Substitutions in a nanobody against a putative URI-domain endonuclease

The target was a putative endonuclease containing a URI domain, from the Bacteroidota/Chlorobiota group.

Target sequence: MKVPHTYITTNTYNKVIYTGVTSDIVKRVKQHKEKYYKGFSSRYNCDKLVFYREFPTMLEAIAFEKKLKAGNRKNKEKLINEMNPEWKDLSEGWYE

Starting nanobody, numbered sequentially along the chain: EVQLVESGGGLVQAGGSLRLSCVASGISISYSLLAWYRQPPGNERDWVATIGLRTTFYADSVKGRFTVSRDNAKNTLYLQMNSLEPEDTATYYCWDNSRQIWGQGTLVTVSS

This is the structural model for those sequences.
Amino acid sequence: MKVPHTYITTNTYNKVIYTGVTSDIVKRVKQHKEKYYKGFSSRYNCDKLVFYREFPTMLEAIAFEKKLKAGNRKNKEKLINEMNPEWKDLSEGWYE
Amino acid sequence: EVQLVESGGGLVQAGGSLRLSCVASGISISYSLLAWYRQPPGNERDWVATIGLRTTFYADSVKGRFTVSRDNAKNTLYLQMNSLEPEDTATYYCWDNSRQIWGQGTLVTVSS
């Protein structure tokens, strides 16, 4: 099922944060993980999904994404820490 | 008219078990990032567990004793609580991150 999401990914070390929007989060996170096989170091491979939020429309998801990109790292960390304080990969088990 | 309704709380002796339910109405929770929180008497809400599409995570204080699960056909989130301790006494709330809504809470009291 395809629904709009705003999401946050990070690298293994939780140092690099990427914020994105998608209408198909399962496909999009797979694309992030497949880029890893192209020889990028794990430091730059932001394929660990640490936050996502569903929205009724893409317009709303894009608006929230813009708010996150305009904010600082602390704002994103607060969202992650509220439901995923150990920064675990929320996509674990999706591609088996 | 979107709401989450918790049930299954009550009084239980230490070492006992309870299963909490959180029924969603007016929305589907199938793709939501969902959580259980608890608020001990006189304290702030603490995170207990999170469930995503296929992945679950737990606070250290409940690991191995609590299991979160989802039944999409019933639009219901569950929290199975085993080996309950008096420190687990709290009002338990479910949270839907997608809609930014809380349930009303269900009280769990664990007697020693």

All structures and binding outcomes here were predicted by computer, and none was measured.

1. The p.Tyr31Asp/p.Leu53Ile/p.Asn97Thr mutant was predicted to have far lower affinity than the starting design, which remained the reference. In the original binder, Tyr31 (CDR1) lay against target Met1 and Leu53 (CDR2) against target Trp94, while Asn97 (CDR3) hydrogen-bonded to the target strand at Tyr52 and Arg53. The mutant could not be placed reliably on the target, so the loss could not be traced to any one substitution.

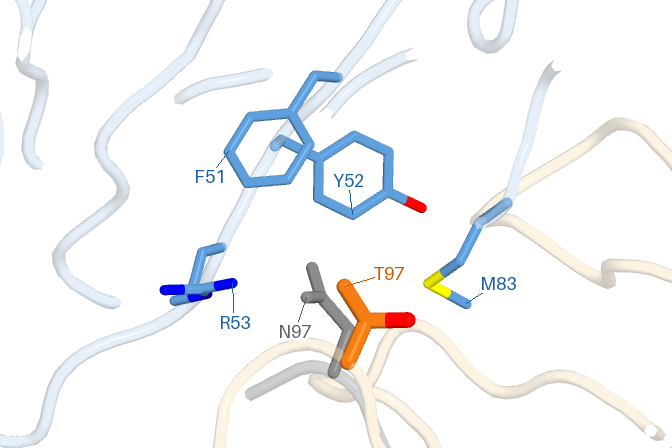
p.Asn97Thr overlaid on the earlier pose near target Phe51, Tyr52, Arg53 and Met83, with the old side chain gray, the new one orange and target residues blue. The close-ups each come from a single predicted structure, whose polar contacts are dashed; the text follows the consensus of the predictions, so the two can differ.

2. Here's what p.Tyr31Phe did to this binder: it lowered predicted affinity. Without its hydroxyl, the ring still packed against target Met1, and the residue's backbone gained a hydrogen bond to target Tyr52. Binder Arg54 also bonded to the backbone of target Gly93, but framework Trp47 lost its packing on target Met83. This mixed exchange did not clearly explain the drop.

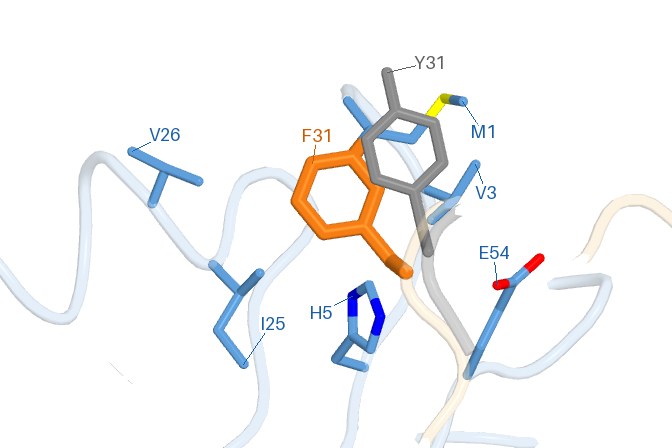
p.Tyr31Phe with target Met1, His5, Ile25 and Val26.

3. After p.Arg54Leu in CDR2, predicted affinity for the target was lower. Leucine packed on target Trp94 as arginine had. However, binder Thr55 traded its hydrogen bond to the backbone of target Glu92 for simple packing, and binder Ala35 lost contact with target Met83. The cost may have come through these other positions.

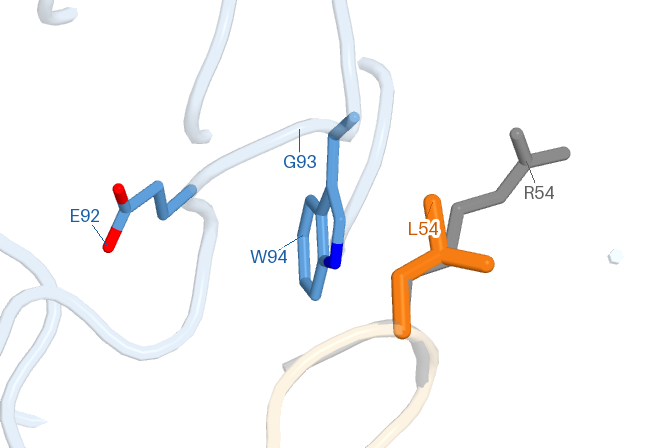
p.Arg54Leu with target Glu92, Gly93 and Trp94.

4. The p.Tyr31Phe/p.Thr55Val/p.Phe57Ile combination boosted predicted affinity and became the reference. Binder Phe31 left target Met1 for the hydrophobic side chains of Val26 and Trp94, with its backbone bonded to target Tyr52. In CDR2, Val55 gave up threonine's hydrogen bonds to the target backbone and packed on target Lys88 and Leu90. Ile57 lay along target Asn84, Glu86 and Lys88, whereas phenylalanine had touched Lys88 and Leu90.

Binder Thr56 gained a backbone hydrogen bond to target Lys88, and binder Arg54 a salt bridge to target Glu96, although binder Tyr37 and Leu53 lost hydrogen bonds. Since Phe31 alone had hurt, the CDR2 substitutions probably mattered, perhaps by reseating that loop, but their separate shares were unknown.

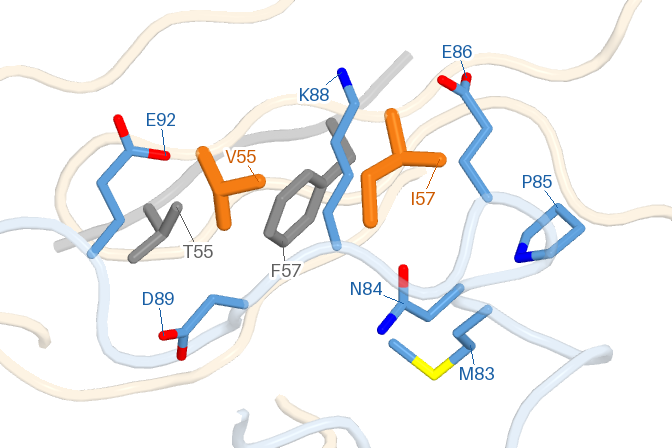
p.Phe57Ile and p.Thr55Val with target Asn84, Glu86, Lys88 and Glu92.

5. Here's what p.Leu33Ile/p.Thr50Ala/p.Leu53Lys did: it sharply lowered predicted affinity and left no dependable pose. In the reference, Leu33 (CDR1) packed among target Tyr52, Met83 and Leu90, Thr50 (CDR2) bonded to the backbone of target Met83, and Leu53 rested on target Gly93 and Trp94. A changed branch point, a missing hydroxyl and a charge beside an aromatic ring were all plausible culprits.

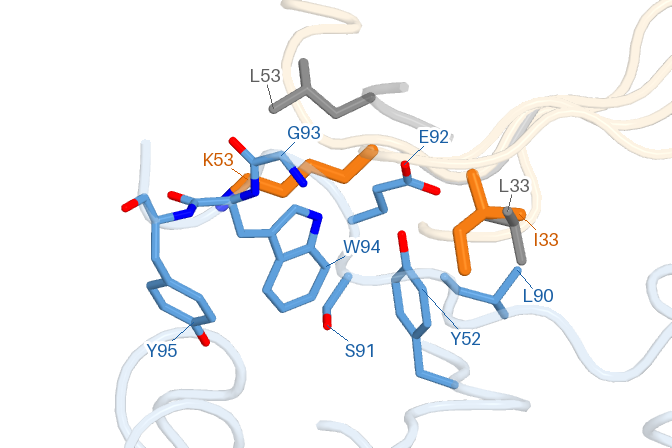
p.Leu33Ile and p.Leu53Lys overlaid on the earlier pose near target Tyr52, Leu90, Gly93 and Trp94.

6. After p.Tyr58Phe, predicted affinity was about the same, and the reference was kept. This CDR2 residue only grazed target Glu86 with either ring, so the hydroxyl apparently contributed little.

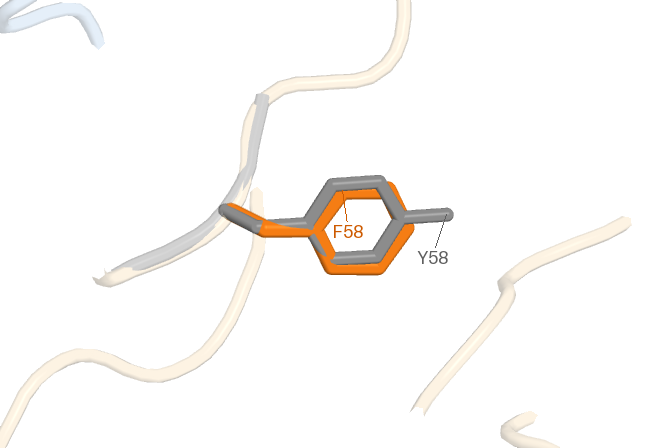
p.Tyr58Phe, with no target residue near enough to draw.

7. The p.Phe31Tyr/p.Ser32Gly/p.Leu33Ser mutant was predicted to compromise affinity severely, and its pose shifted. Among these CDR1 residues, Tyr31 lost phenylalanine's packing on target Val26 and Trp94, and position 32 remained marginal. Ser33 hydrogen-bonded to target Tyr52 but gave up leucine's hydrophobic contacts. Binder Trp47 and Thr50 also stopped packing on target Met83. New hydrogen bonds elsewhere apparently could not offset the lost packing.

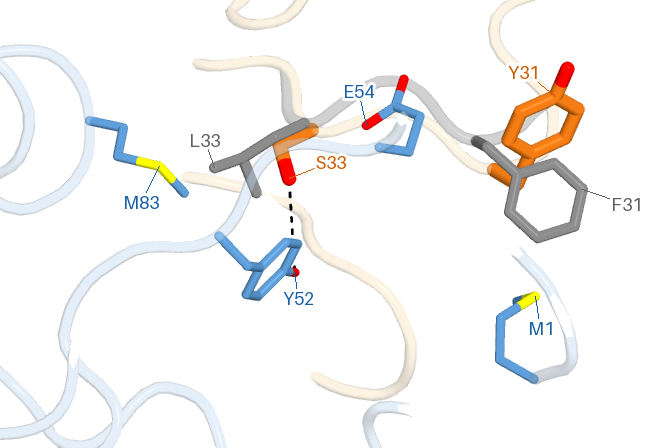
p.Phe31Tyr and p.Leu33Ser near target Met1, Tyr52, Glu54 and Met83, with the old binder overlaid on the new pose.

8. Here's what p.Phe31Ile/p.Ile57Tyr/p.Asn97Ser did to the binder: predicted affinity fell steeply. It removed the ring that met target Val26 and Trp94, put a bulkier residue against the target's Asn84 to Lys88 loop, and shortened the side chain beside target Tyr52. No convincing complex emerged to separate these effects.

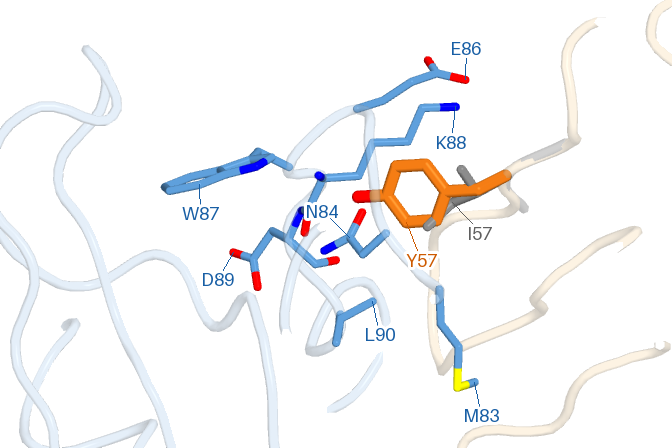
p.Ile57Tyr overlaid on the earlier pose near target Asn84, Glu86, Lys88 and Leu90.

9. After p.Phe31Tyr/p.Tyr58Phe/p.Arg99Lys, predicted affinity was essentially unchanged, and the reference stood. Binder Tyr31 returned to target Met1, and Phe58 stayed peripheral. In CDR3, Lys99 made no steady contact where arginine had formed a salt bridge with target Glu54, while framework Tyr37 regained its bond to the backbone of target Glu82. Tyrosine at 31 thus seemed tolerable and the salt bridge dispensable, unless gains masked losses.

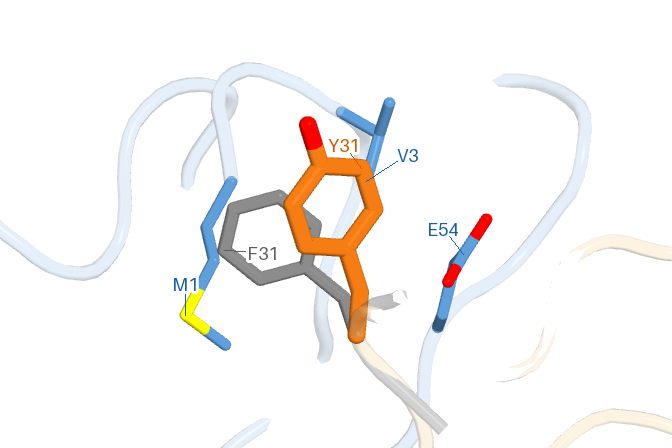
p.Phe31Tyr near target Met1, Val3 and Glu54, with the old binder overlaid on the new pose.

10. The p.Ser32Gly mutation boosted predicted affinity, and this mutant became the reference. Both serine and glycine merely brushed target Tyr52, so the benefit looked indirect. Binder Phe31 gained packing on target His5, Tyr37 bonded to the backbone of target Glu82, and the Asn97 backbone bonded to target Arg53, although binder Ser98 lost a backbone bond to target Glu54.

Glycine allows backbone angles that other residues disfavor, which may have let CDR1 settle more closely. The same substitution had been present in mutant 7, which pointed to its partners, especially Ser33, as the trouble there.

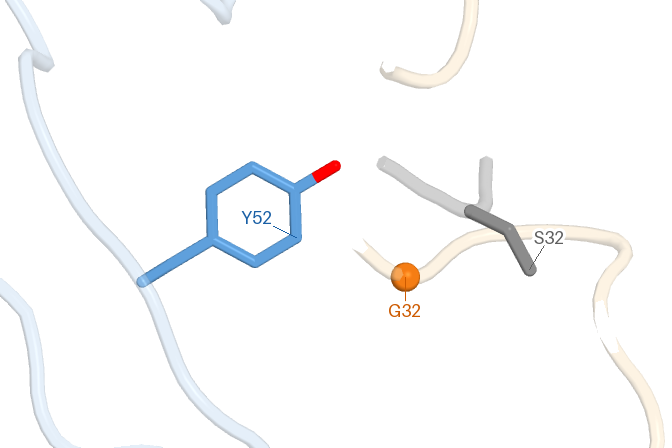
p.Ser32Gly beside target Tyr52.

11. Here's what p.Phe31His did: it greatly lowered predicted affinity. In the reference, Phe31 sat in a largely hydrophobic pocket formed by target Met1, His5, Ile25, Val26, Tyr52 and Trp94. The histidine mutant had no reliable pose. Its smaller, more polar ring probably filled that space poorly and was costlier to take out of water.

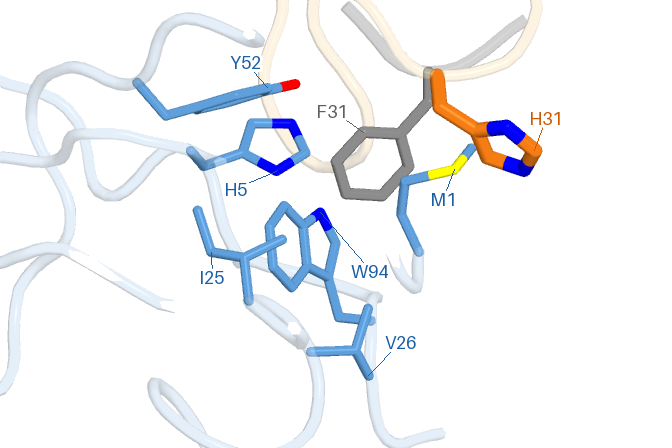
p.Phe31His overlaid on the earlier pose among target Met1, His5, Ile25, Val26, Tyr52 and Trp94.

12. After p.Leu34Phe in CDR1, predicted affinity was lower. Either residue hardly touched target Met83, and the only contact lost was a hydrogen bond from binder Gln100 to target Arg53. This position usually faces a nanobody's core, so extra bulk may have disturbed the loops from within.

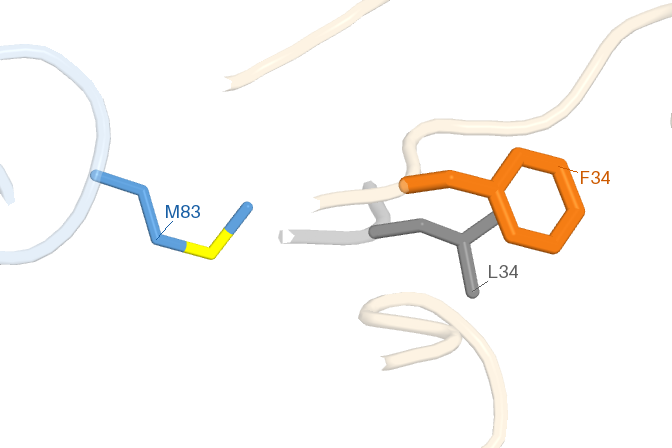
p.Leu34Phe near target Met83.

13. The p.Asn97Ile mutation was predicted to compromise affinity heavily. Isoleucine kept the packing on target Met83, but the hydrogen bonds to target Tyr52 and Arg53 disappeared. Binder Phe31 also lost its contacts with target His5 and Ile25 and its backbone bond to Tyr52, and extra CDR2 packing did not compensate. Asparagine's amide seemed to secure CDR3 to the target strand and help hold CDR1 in place.

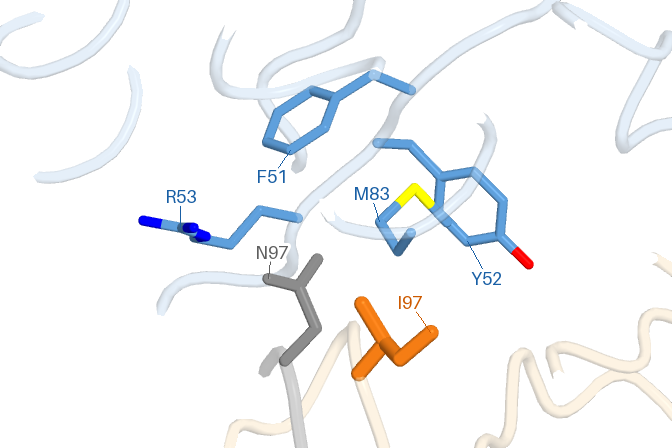
p.Asn97Ile with target Phe51, Tyr52, Arg53 and Met83.

14. Here's what p.Thr50Ile did to this binder: it cut predicted affinity drastically, and no trustworthy pose remained. Threonine had both packed on target Met83 and hydrogen-bonded to its backbone. Isoleucine has an ethyl group in place of the hydroxyl, which probably removed that bond and crowded the site.

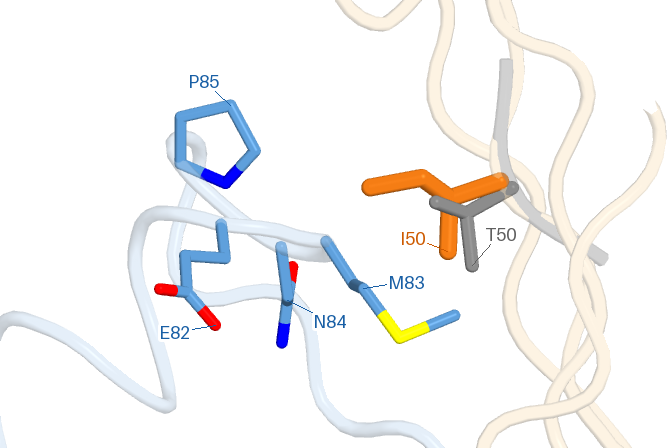
p.Thr50Ile overlaid on the earlier pose near target Glu82, Met83, Asn84 and Pro85.

15. After p.Leu33Ile, predicted affinity was far lower. Isoleucine still met target Tyr52 and Met83 but no longer reached Leu90. The two side chains are isomers with similar hydrophobicity, so shape was the likely issue, as isoleucine branches closer to the backbone. This substitution alone could have accounted for much of the loss in mutant 5.

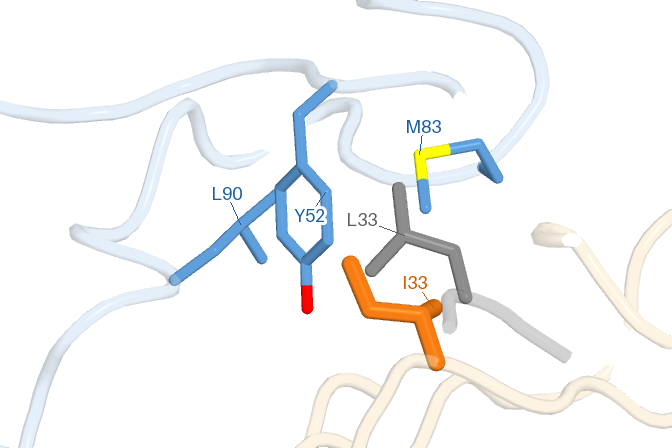
p.Leu33Ile with target Tyr52, Met83 and Leu90.

16. The p.Leu34Gly mutation was predicted to spare affinity, and the reference was retained. Contact with target Met83 stayed minimal. Together with mutant 12, this suggested that added bulk mattered more here than lost bulk, though it did not show that the nanobody would fold equally well.

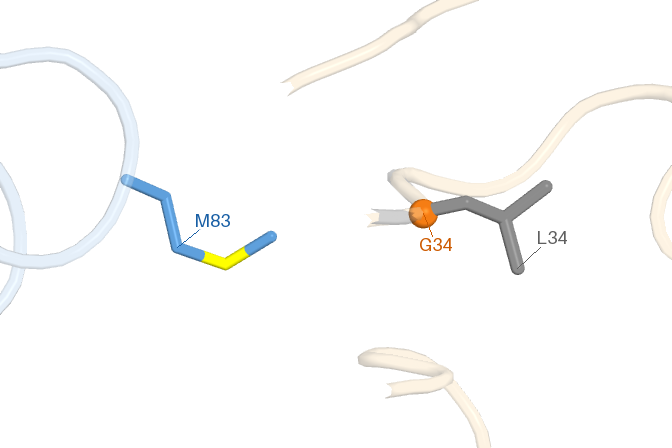
p.Leu34Gly near target Met83.

17. Here's what p.Thr56Lys did: it left predicted affinity about the same, and it was not carried forward. This CDR2 position hydrogen-bonded to target Lys88 through its backbone, which lysine could do just as well as threonine.

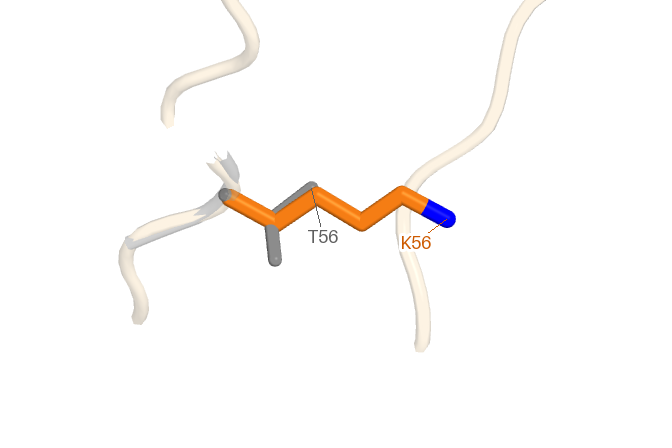
p.Thr56Lys, with no target residue close enough to be shown.

18. After p.Ala35Leu/p.Thr50Asn/p.Trp95Leu, predicted affinity was much lower. Binder Leu35 (CDR1) packed on target Met83, which alanine had only skimmed. Asn50 kept the bond to that residue's backbone but lost threonine's packing, and Leu95 (CDR3) lost tryptophan's contact with it. Binder Phe31 also came away from target His5, Ile25 and Val26. Rebuilding the surface around the methionine may have displaced the binder, though no single substitution could be blamed.

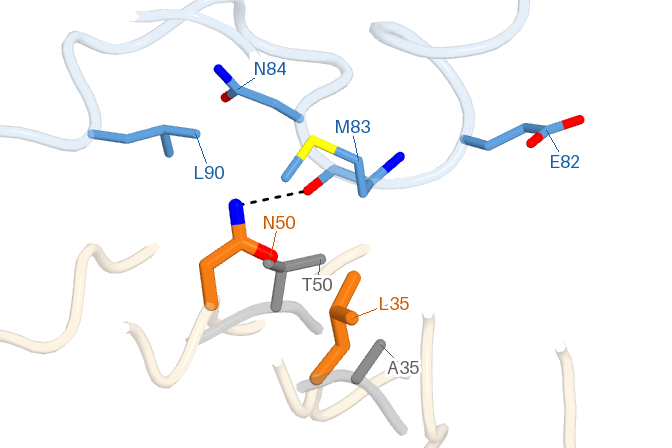
p.Thr50Asn and p.Ala35Leu with target Glu82, Met83, Asn84 and Leu90.

19. The p.Phe31Asn mutation was predicted to compromise affinity severely, and the complex could not be modelled with confidence. A small polar amide was presumably a poor replacement for a ring lying among target Ile25, Val26, Tyr52 and Trp94, in line with the histidine result.

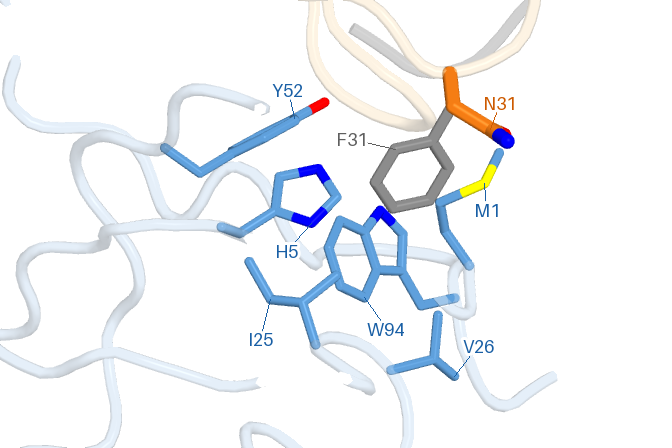
p.Phe31Asn overlaid on the earlier pose among target Met1, His5, Ile25, Val26, Tyr52 and Trp94.

The best design overall was mutant 10, carrying p.Tyr31Phe/p.Ser32Gly/p.Thr55Val/p.Phe57Ile. It had a confidently modelled interface and far higher predicted affinity than the starting nanobody.

Final sequence: EVQLVESGGGLVQAGGSLRLSCVASGISISFGLLAWYRQPPGNERDWVATIGLRVTIYADSVKGRFTVSRDNAKNTLYLQMNSLEPEDTATYYCWDNSRQIWGQGTLVTVSS

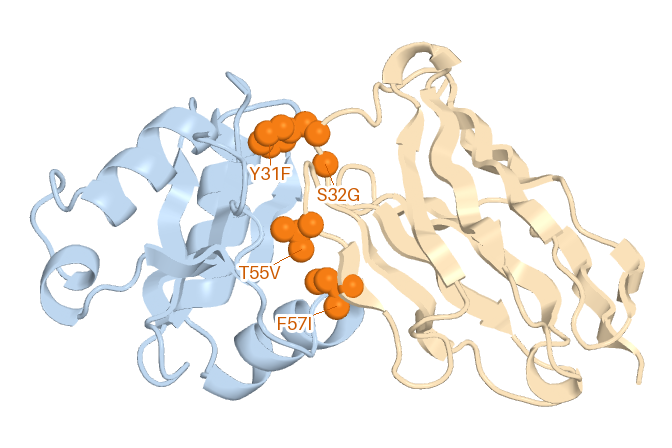
The whole final complex, with the target pale blue, the binder pale orange and the side chains that differ from the start as orange spheres.

The predictions favored a binder that enclosed target Met83 with closely fitting side chains. These were Leu33, which also reached target Tyr52 and Leu90, the rings of Trp47 and Trp95, and Thr50, which supplied both packing and a hydrogen bond. They also favored Asn97 for hydrogen bonding to the target strand at Tyr52 and Arg53.

The pocket around target Val26 and Trp94 suited a large aromatic ring at binder position 31. Phenylalanine with Gly32 beside it did best, though it had not beaten tyrosine in the starting design. Binder Val55 and Ile57, favored only as part of a combination, covered the target loop from Asn84 to Glu92.

Binder positions 56 and 58 tolerated the substitutions tried. The predictions argued against histidine or asparagine at 31, isoleucine at 33, 50 or 97, added bulk at 34, and leucine in place of Arg54.